# Side-chain swaps in a minibinder against a STAS domain-containing protein

The binder covered a helical surface of a STAS domain-containing protein from Sporomusaceae. Glutamates lay along one stretch of this surface, nonpolar and aromatic side chains near the middle, and an arginine and a lysine on another helix. All structures were predicted, and every effect on binding was computed from them rather than measured.

Target sequence: MSIWVKADSQQVYINISGDVFTEHIELLQSSLLEHLYYGYRRIVLNMNDVRNFDHNGLAMLRFVRERFAKYGGVIILEDAKGHVGEF

Starting binder, 82 residues: MNEVEKLLEELEKAIDEAAKASPKVASLVERYRLRLKAQKRLYEILKKPIDEEDYKYAKEQLENTISSFKSEVENVLKSGSN

Predicted starting complex, target first:
């Protein structure tokens, strides 16, 4: 998995690519929660360049979405290939 | 020490023991060192502020990770021991 992160005062933009396994999703979960507690409220997660996605990690992304919503935030998922489907 | 901290120690010891015991599990050990790092960080994040649901989530995720590691070590070693 390759990852690019760009943060400004309004949002964090994250691009992930390649094969995304459970261990990568666990690290992503922690990173996203860290940004939330640092004060960011808007994340754009771009998965359009993901080749394979481990669905066993989907609950971790849903947990993070719930935590963002609890603090008035949002995670926007860009997933043209439909790896996740319903988020 | 609470239950999550004990589980983190348990996972770390299991990884260390497996790494010393067999080179056959080296790539599995690398993967689970990453998982351990991620779950240590998750616990540090969730304990501030902590509520019961977040603590339960961290605990359940660790219990599942430990179970998966032990099962995968067994499978790797069983495959090589005919």
């Amino acid at each position: 998995m390759s990852i690019w992160v760009k943060a400004d005062s309004q949002q964090v933009y994250i691009n992930i690519s390649g094969d995304v396994f459970t261990e990568h999703i666990e690290l992503l979960q922690s990173s996203l929660l860290e940004h939330l507690y640092y004060g960011y409220r808007r994340i754009v997660l771009n998965m359009n360049d993901v080749r394979n996605f481990d669905h066993n990690g989907l609950a971790m992304l849903r947990f993070v979405r719930e935590r963002f919503a609890k603090y008035g935030g949002v995670i926007i998922l860009e997933d043209a290939k439909g790896h996740v489907g319903e988020f | 020490m609470n239950e999550v901290e004990k589980l983190l120690e348990e996972l770390e010891k299991a990884i260390d023991e497996a790494a010393k015991a067999s080179p056959k599990v080296a790539s599995l050990v690398e993967r689970y060192r990453l998982r351990l790092k991620a779950q240590k960080r998750l616990y540090e994040i969730l304990k501030k502020p902590i509520d019961e649901e977040d603590y339960k989530y961290a605990k359940e995720q660790l219990e599942n990770t430990i179970s998966s590691f032990k099962s995968e070590v067994e499978n790797v070693l069983k495959s090589g021991s005919n």

The starting binder met the target with its second and third helices and the loop between them. Binder R35 and R41 formed salt bridges with target E26 and E34, and binder D51 and D54 with target K70 and R67. Each design below was made from the current lead, meaning the best binder up to that point. All swaps were in the binder.

## 1. R31K+T65M+V76L

Binder R31 and T65 only grazed target E23 and E26, respectively, and V76 had no lasting contact. Owing to these swaps, the predicted complex weakened. The variant could not be placed reliably on the target, and the sparse original contacts did not explain why.

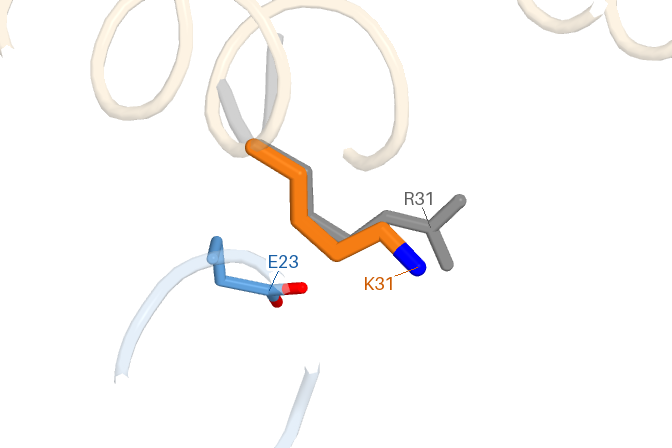
R31K near target E23, with the variant laid onto the earlier pose (old side chain gray, new one orange, target residues blue). Throughout, dashed lines are the polar contacts of just the one model drawn; the text follows the consensus of the predictions, so the two can differ.

## 2. Q39I+K48M+T65N

Binder Q39 hydrogen-bonded to target E26, while K48 and T65 brushed target Y37 and E26. When these swaps were introduced, predicted binding improved greatly, and this design became the current lead.

M48 lay against target Y37 and Y38, N65 rested on target E26, and I39 made no persistent contact. The pose also shifted. Binder K37, L42 and I50 gained contacts with target L27, S30 and Y37, respectively, while losses included the backbone hydrogen bond from binder A38 to target S30. Methionine, flexible and uncharged, plausibly suited the tyrosine rings, but no swap could be credited alone.

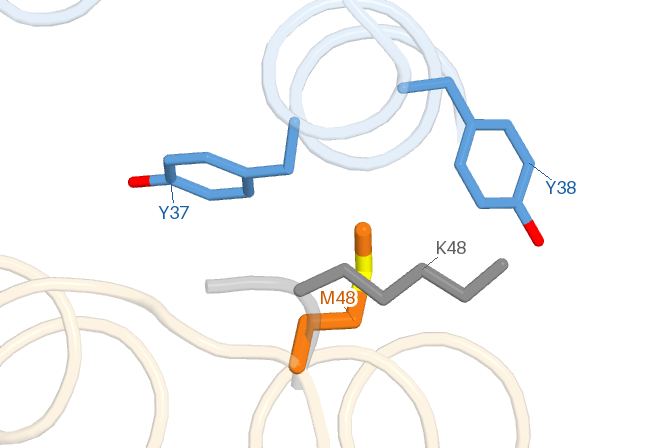
K48M beside target Y37 and Y38, with the old binder laid onto the new pose.

## 3. A38R+D54S+N65R

Binder A38 sat against target E26 and L27, and N65 against E26. Binder D54 formed salt bridges with target R67 and K70, touched Y37 and hydrogen-bonded to Y71. The swaps likely made a far looser binder than the current lead, as modelled. No dependable pose emerged. Serine could not replace the charge of D54, and arginine may have crowded the space alanine had filled.

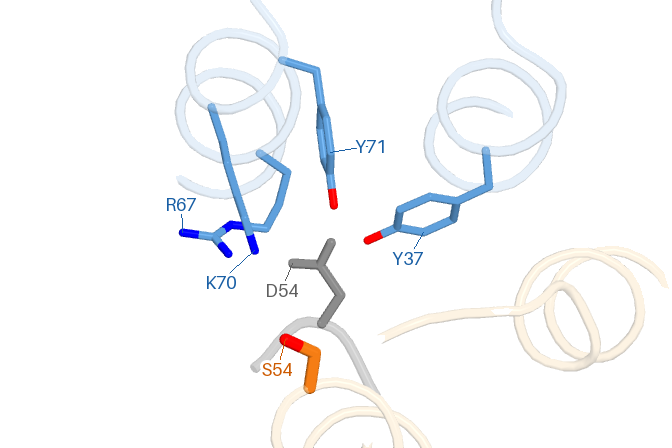
D54S among target Y37, R67, K70 and Y71, with the variant laid onto the earlier pose.

## 4. R35Q+I45W+E53D

Binder R35 paired with target E26, I45 nestled against target L33, E34 and Y37, and E53 bridged to target R67 and K70. This form was predicted to perform far worse than the current lead. Its placement was uncertain. The lost charge at binder position 35 and the bulk of tryptophan were both plausible causes.

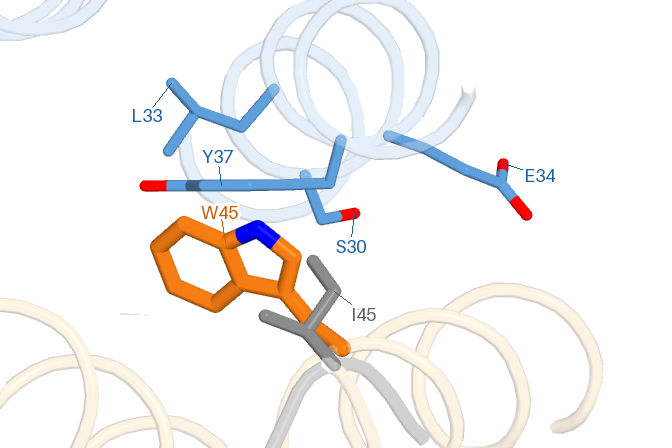
I45W next to target S30, L33, E34 and Y37.

## 5. K37F+M48K+Y57K

Binder K37 touched target L27, and M48 touched target Y37 and Y38. Binder Y57 hydrogen-bonded to target Q29 and leaned on L33 and F63. The swaps rendered the binder much less sticky in the prediction, leaving no convincing pose. Two lysines had replaced side chains that covered nonpolar surface, where charge is usually costly.

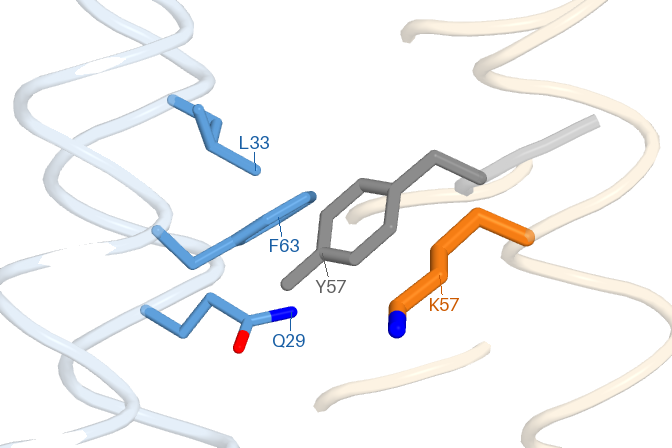
Y57K near target Q29, L33 and F63.

## 6. I45F

Binder I45 fitted against target L33, E34 and Y37. Owing to this single swap, the modelled complex weakened sharply. The binder no longer settled into a clear position. Since phenylalanine is also hydrophobic, its larger, rigid ring was the probable problem.

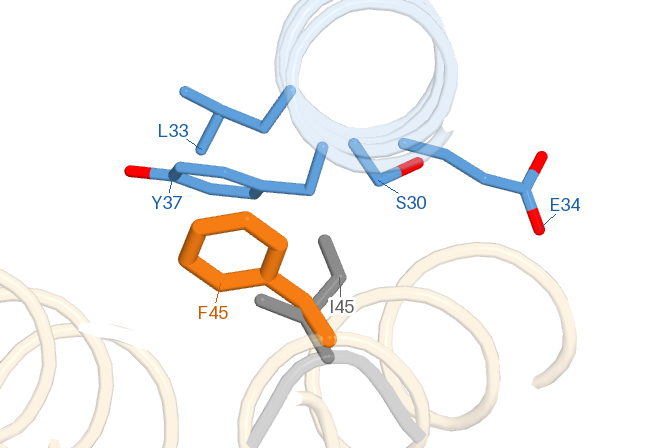
I45F beside target S30, L33, E34 and Y37, with the variant laid onto the earlier pose.

## 7. A38T+Q61L+N65I

Binder A38 contacted target E26 and L27, Q61 contacted target Q29, and N65 contacted target E26. When the three swaps entered the current lead, predicted binding declined steeply. No trustworthy arrangement was found. Nonpolar side chains may have suited polar Q29 and E26 less well than the amides had, and threonine also added bulk at binder position 38.

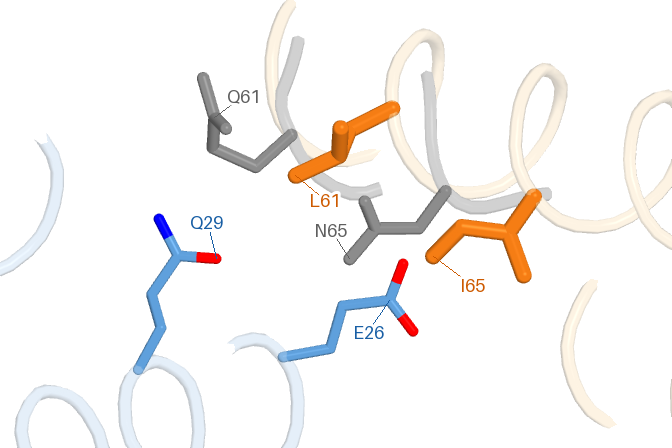
Q61L and N65I facing target E26 and Q29, with the variant laid onto the earlier pose.

## 8. K37N+D51G+E53R

Binder K37 lay on target L27, D51 paired with target K70, and E53 with target R67 and K70. The swaps were expected to make a much looser binder. The pose was unresolved. Removing two acids and adding an arginine probably turned attraction to the target's basic pair into repulsion, though K37N may also have contributed.

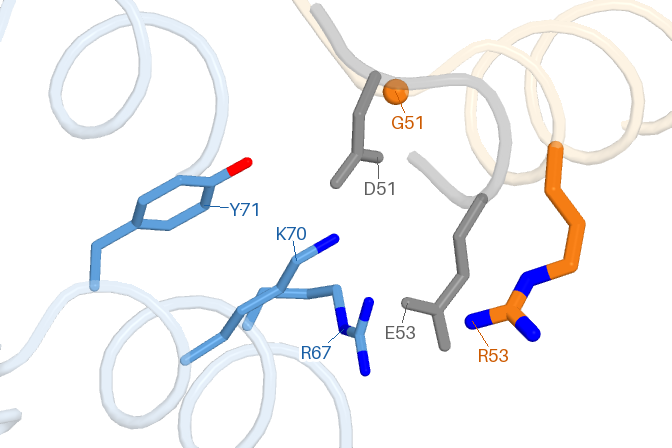
D51G and E53R near target R67, K70 and Y71, with the variant laid onto the earlier pose.

## 9. R35Y+A38R+Y57I

Binder R35 formed a salt bridge with target E26, A38 abutted target E26 and L27, and Y57 met target Q29, L33 and F63. Against the target, this form performed far worse than the current lead in the computation. It could not be docked with confidence. A lost charge, an enlarged alanine site and a missing aromatic ring were inseparable explanations.

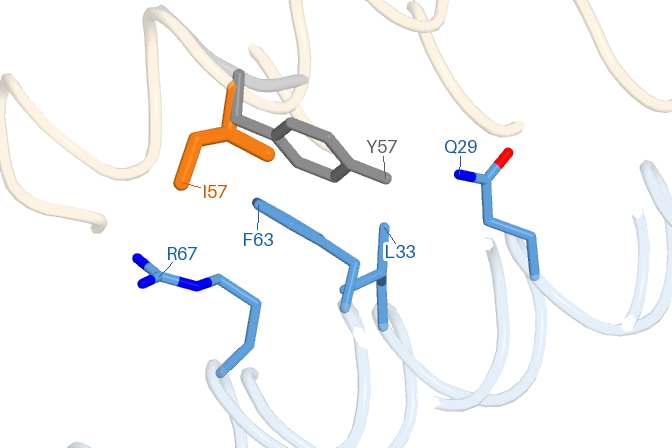
Y57I near target Q29, L33, F63 and R67, with the variant laid onto the earlier pose.

## 10. R31T

In the current lead, binder R31 lay against target E23 and formed a salt bridge with it. The swap rendered the binder less sticky toward the target, by prediction. T31 still touched E23, but the salt bridge was gone, suggesting that proximity did not substitute for charge.

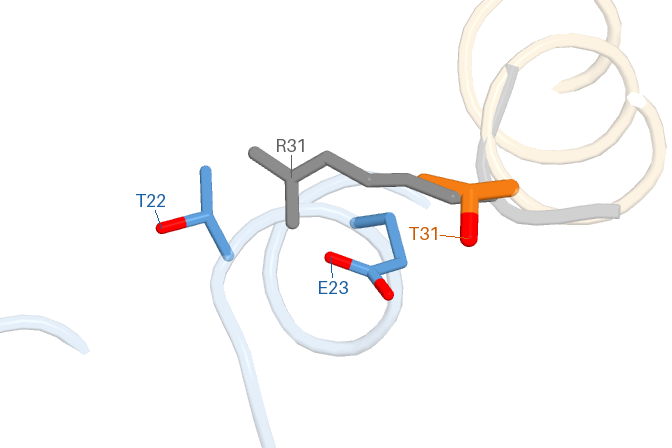
R31T beside target T22 and E23.

## 11. R31K+L34D+A38T

Binder R31 and L34 both touched target E23, the arginine through a salt bridge, and A38 touched target E26 and L27. Owing to these swaps, the computed complex weakened greatly. No reliable binding mode remained. Lysine preserved the positive charge, but aspartate placed an acid near target E23, and threonine may have been too large.

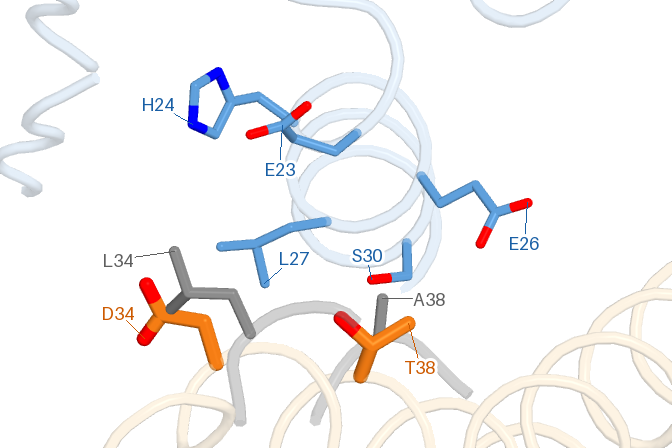
A38T and L34D near target E23, H24, E26, L27 and S30.

## 12. I45V

Binder I45 rested on target L33, E34 and Y37. When valine was introduced, predicted binding held about steady, and the current lead was kept. V45 retained contact with target E34 and Y37 but no longer reached L33. Set beside I45F, this suggested that the site tolerated a slightly smaller aliphatic side chain much better than an aromatic ring.

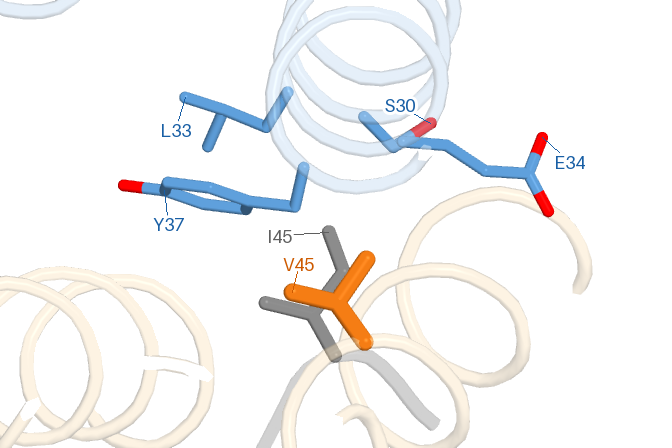
I45V against target S30, L33, E34 and Y37.

## 13. K37L

Binder K37 lay against target L27. The swap likely made a far looser binder, with no credible predicted pose. The contacts did not explain this, since leucine would ordinarily suit a leucine neighbor. The reach of lysine, or its charge near an acidic surface, may have mattered.

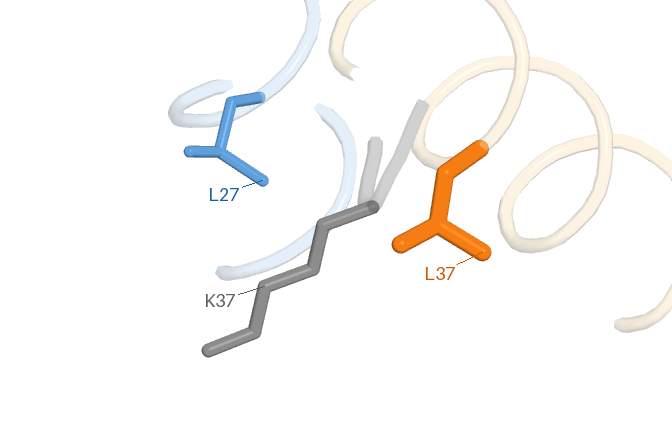
K37L next to target L27.

## 14. I45K+M48F+I50E

Binder I45, M48 and I50 all touched target Y37, with I45 also reaching L33 and E34, and M48 reaching Y38. This form was modelled as performing much worse than the current lead. Its position on the target was indeterminate. Two charges and a rigid ring had probably disrupted the nonpolar cluster around target Y37.

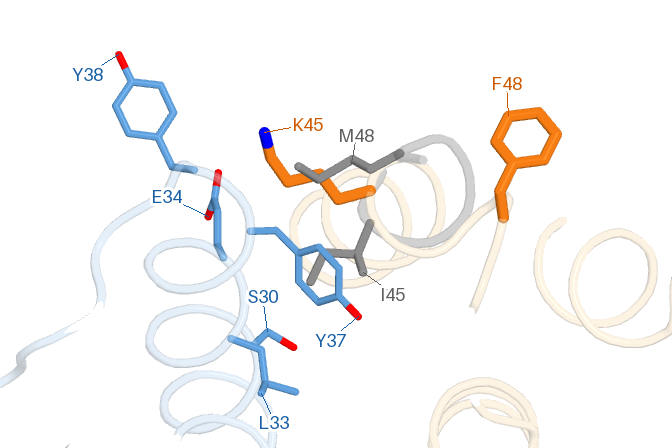
I45K and M48F near target S30, L33, E34, Y37 and Y38.

## 15. E53D

Binder E53 formed salt bridges with target R67 and K70. The swap rendered the binder stickier in the prediction, and this design became the current lead. D53 kept both bridges, so the contacts alone did not account for the gain. The shorter side chain may have held its carboxylate in place with less loss of flexibility. The decline in design 4, which included E53D, therefore probably arose from its other swaps.

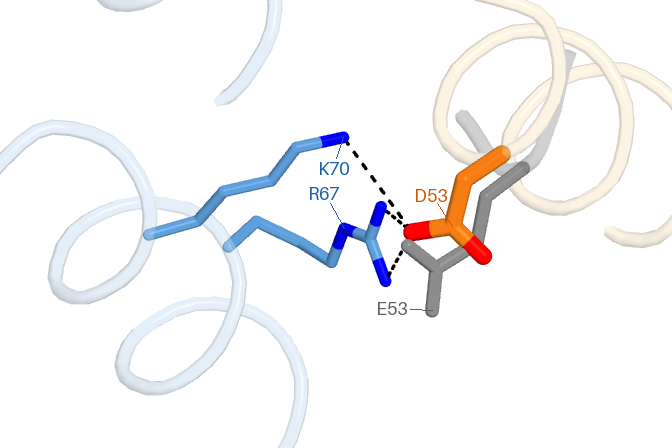
E53D facing target R67 and K70.

## 16. L42F+D51Q+D54S

Binder L42 touched target S30, and D51 paired with target K70. Binder D54 bridged to target R67 and K70 and hydrogen-bonded to Y37 and Y71. Owing to these swaps, the predicted complex weakened severely. A well-defined pose was lacking. Neutralizing two acids opposite the target's basic pair was a likely cause, although phenylalanine might also have crowded target S30.

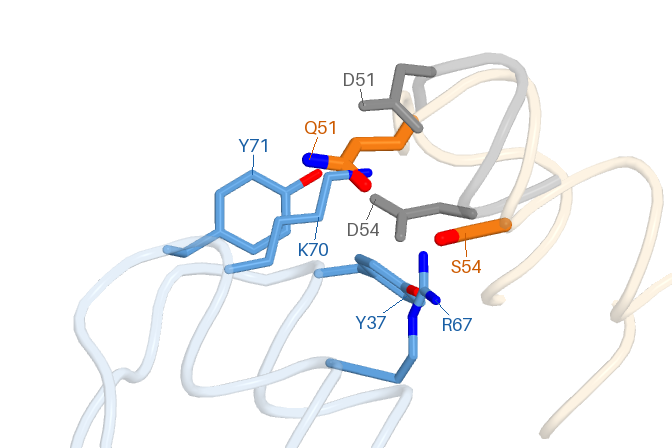
D54S and D51Q among target Y37, R67, K70 and Y71, with the variant laid onto the earlier pose.

## 17. R31I

Binder R31 formed a salt bridge with target E23. When isoleucine was introduced into the current lead, predicted binding declined sharply. I31 remained in contact with E23 but, like threonine, offered it no countercharge. The larger loss may have reflected a wholly nonpolar group beside the carboxylate, though the two swaps were made in different leads.

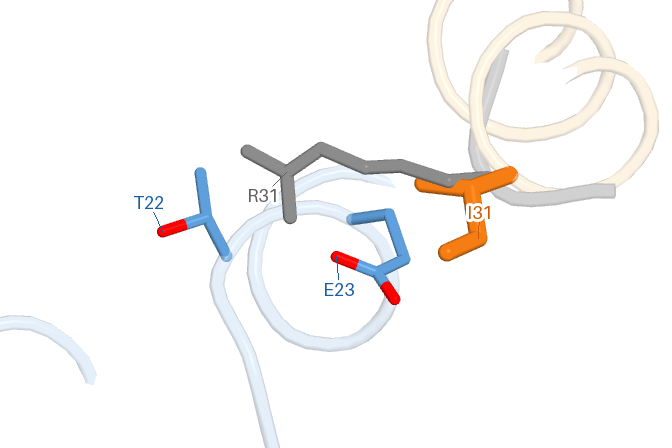
R31I beside target T22 and E23.

## The best design and what the target favored

Design 15 was the best overall, carrying Q39I+K48M+T65N+E53D. It was predicted to bind far better than the starting binder, with a confidently modelled interface.

Final binder: MNEVEKLLEELEKAIDEAAKASPKVASLVERYRLRLKAIKRLYEILKMPIDEDDYKYAKEQLENNISSFKSEVENVLKSGSN

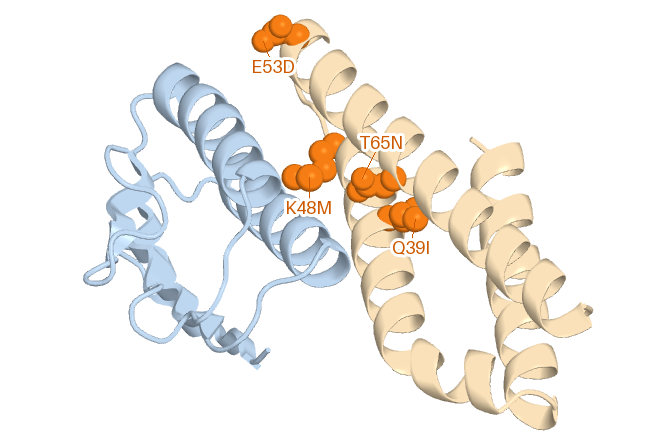
The final complex, with the target pale blue, the binder pale orange and side chains differing from the start as orange spheres.

The predictions favored complementary charges on either side of a nonpolar center. Binder R31, R35 and R41 paired with target E23, E26 and E34, while binder D51, D53 and D54 engaged target R67 and K70. Single swaps supported arginine over threonine or isoleucine at binder position 31, aspartate over glutamate at 53, and lysine over leucine at 37.

In the center, binder I45, M48 and I50 gathered around target Y37, and position 45 favored a compact aliphatic residue, either isoleucine or valine. The best design also had a small A38 against target E26 and L27, an aromatic Y57 against target L33 and R67, and amides at 61 and 65 facing target Q29 and E26. Apart from position 45, these were tested only in combined swaps.

The predictions disfavored an aromatic ring at binder position 45 and loss of the salt bridge to target E23. With less certainty, they argued against enlarging binder A38, placing charges in the nonpolar center, or removing the acids opposite target R67 and K70.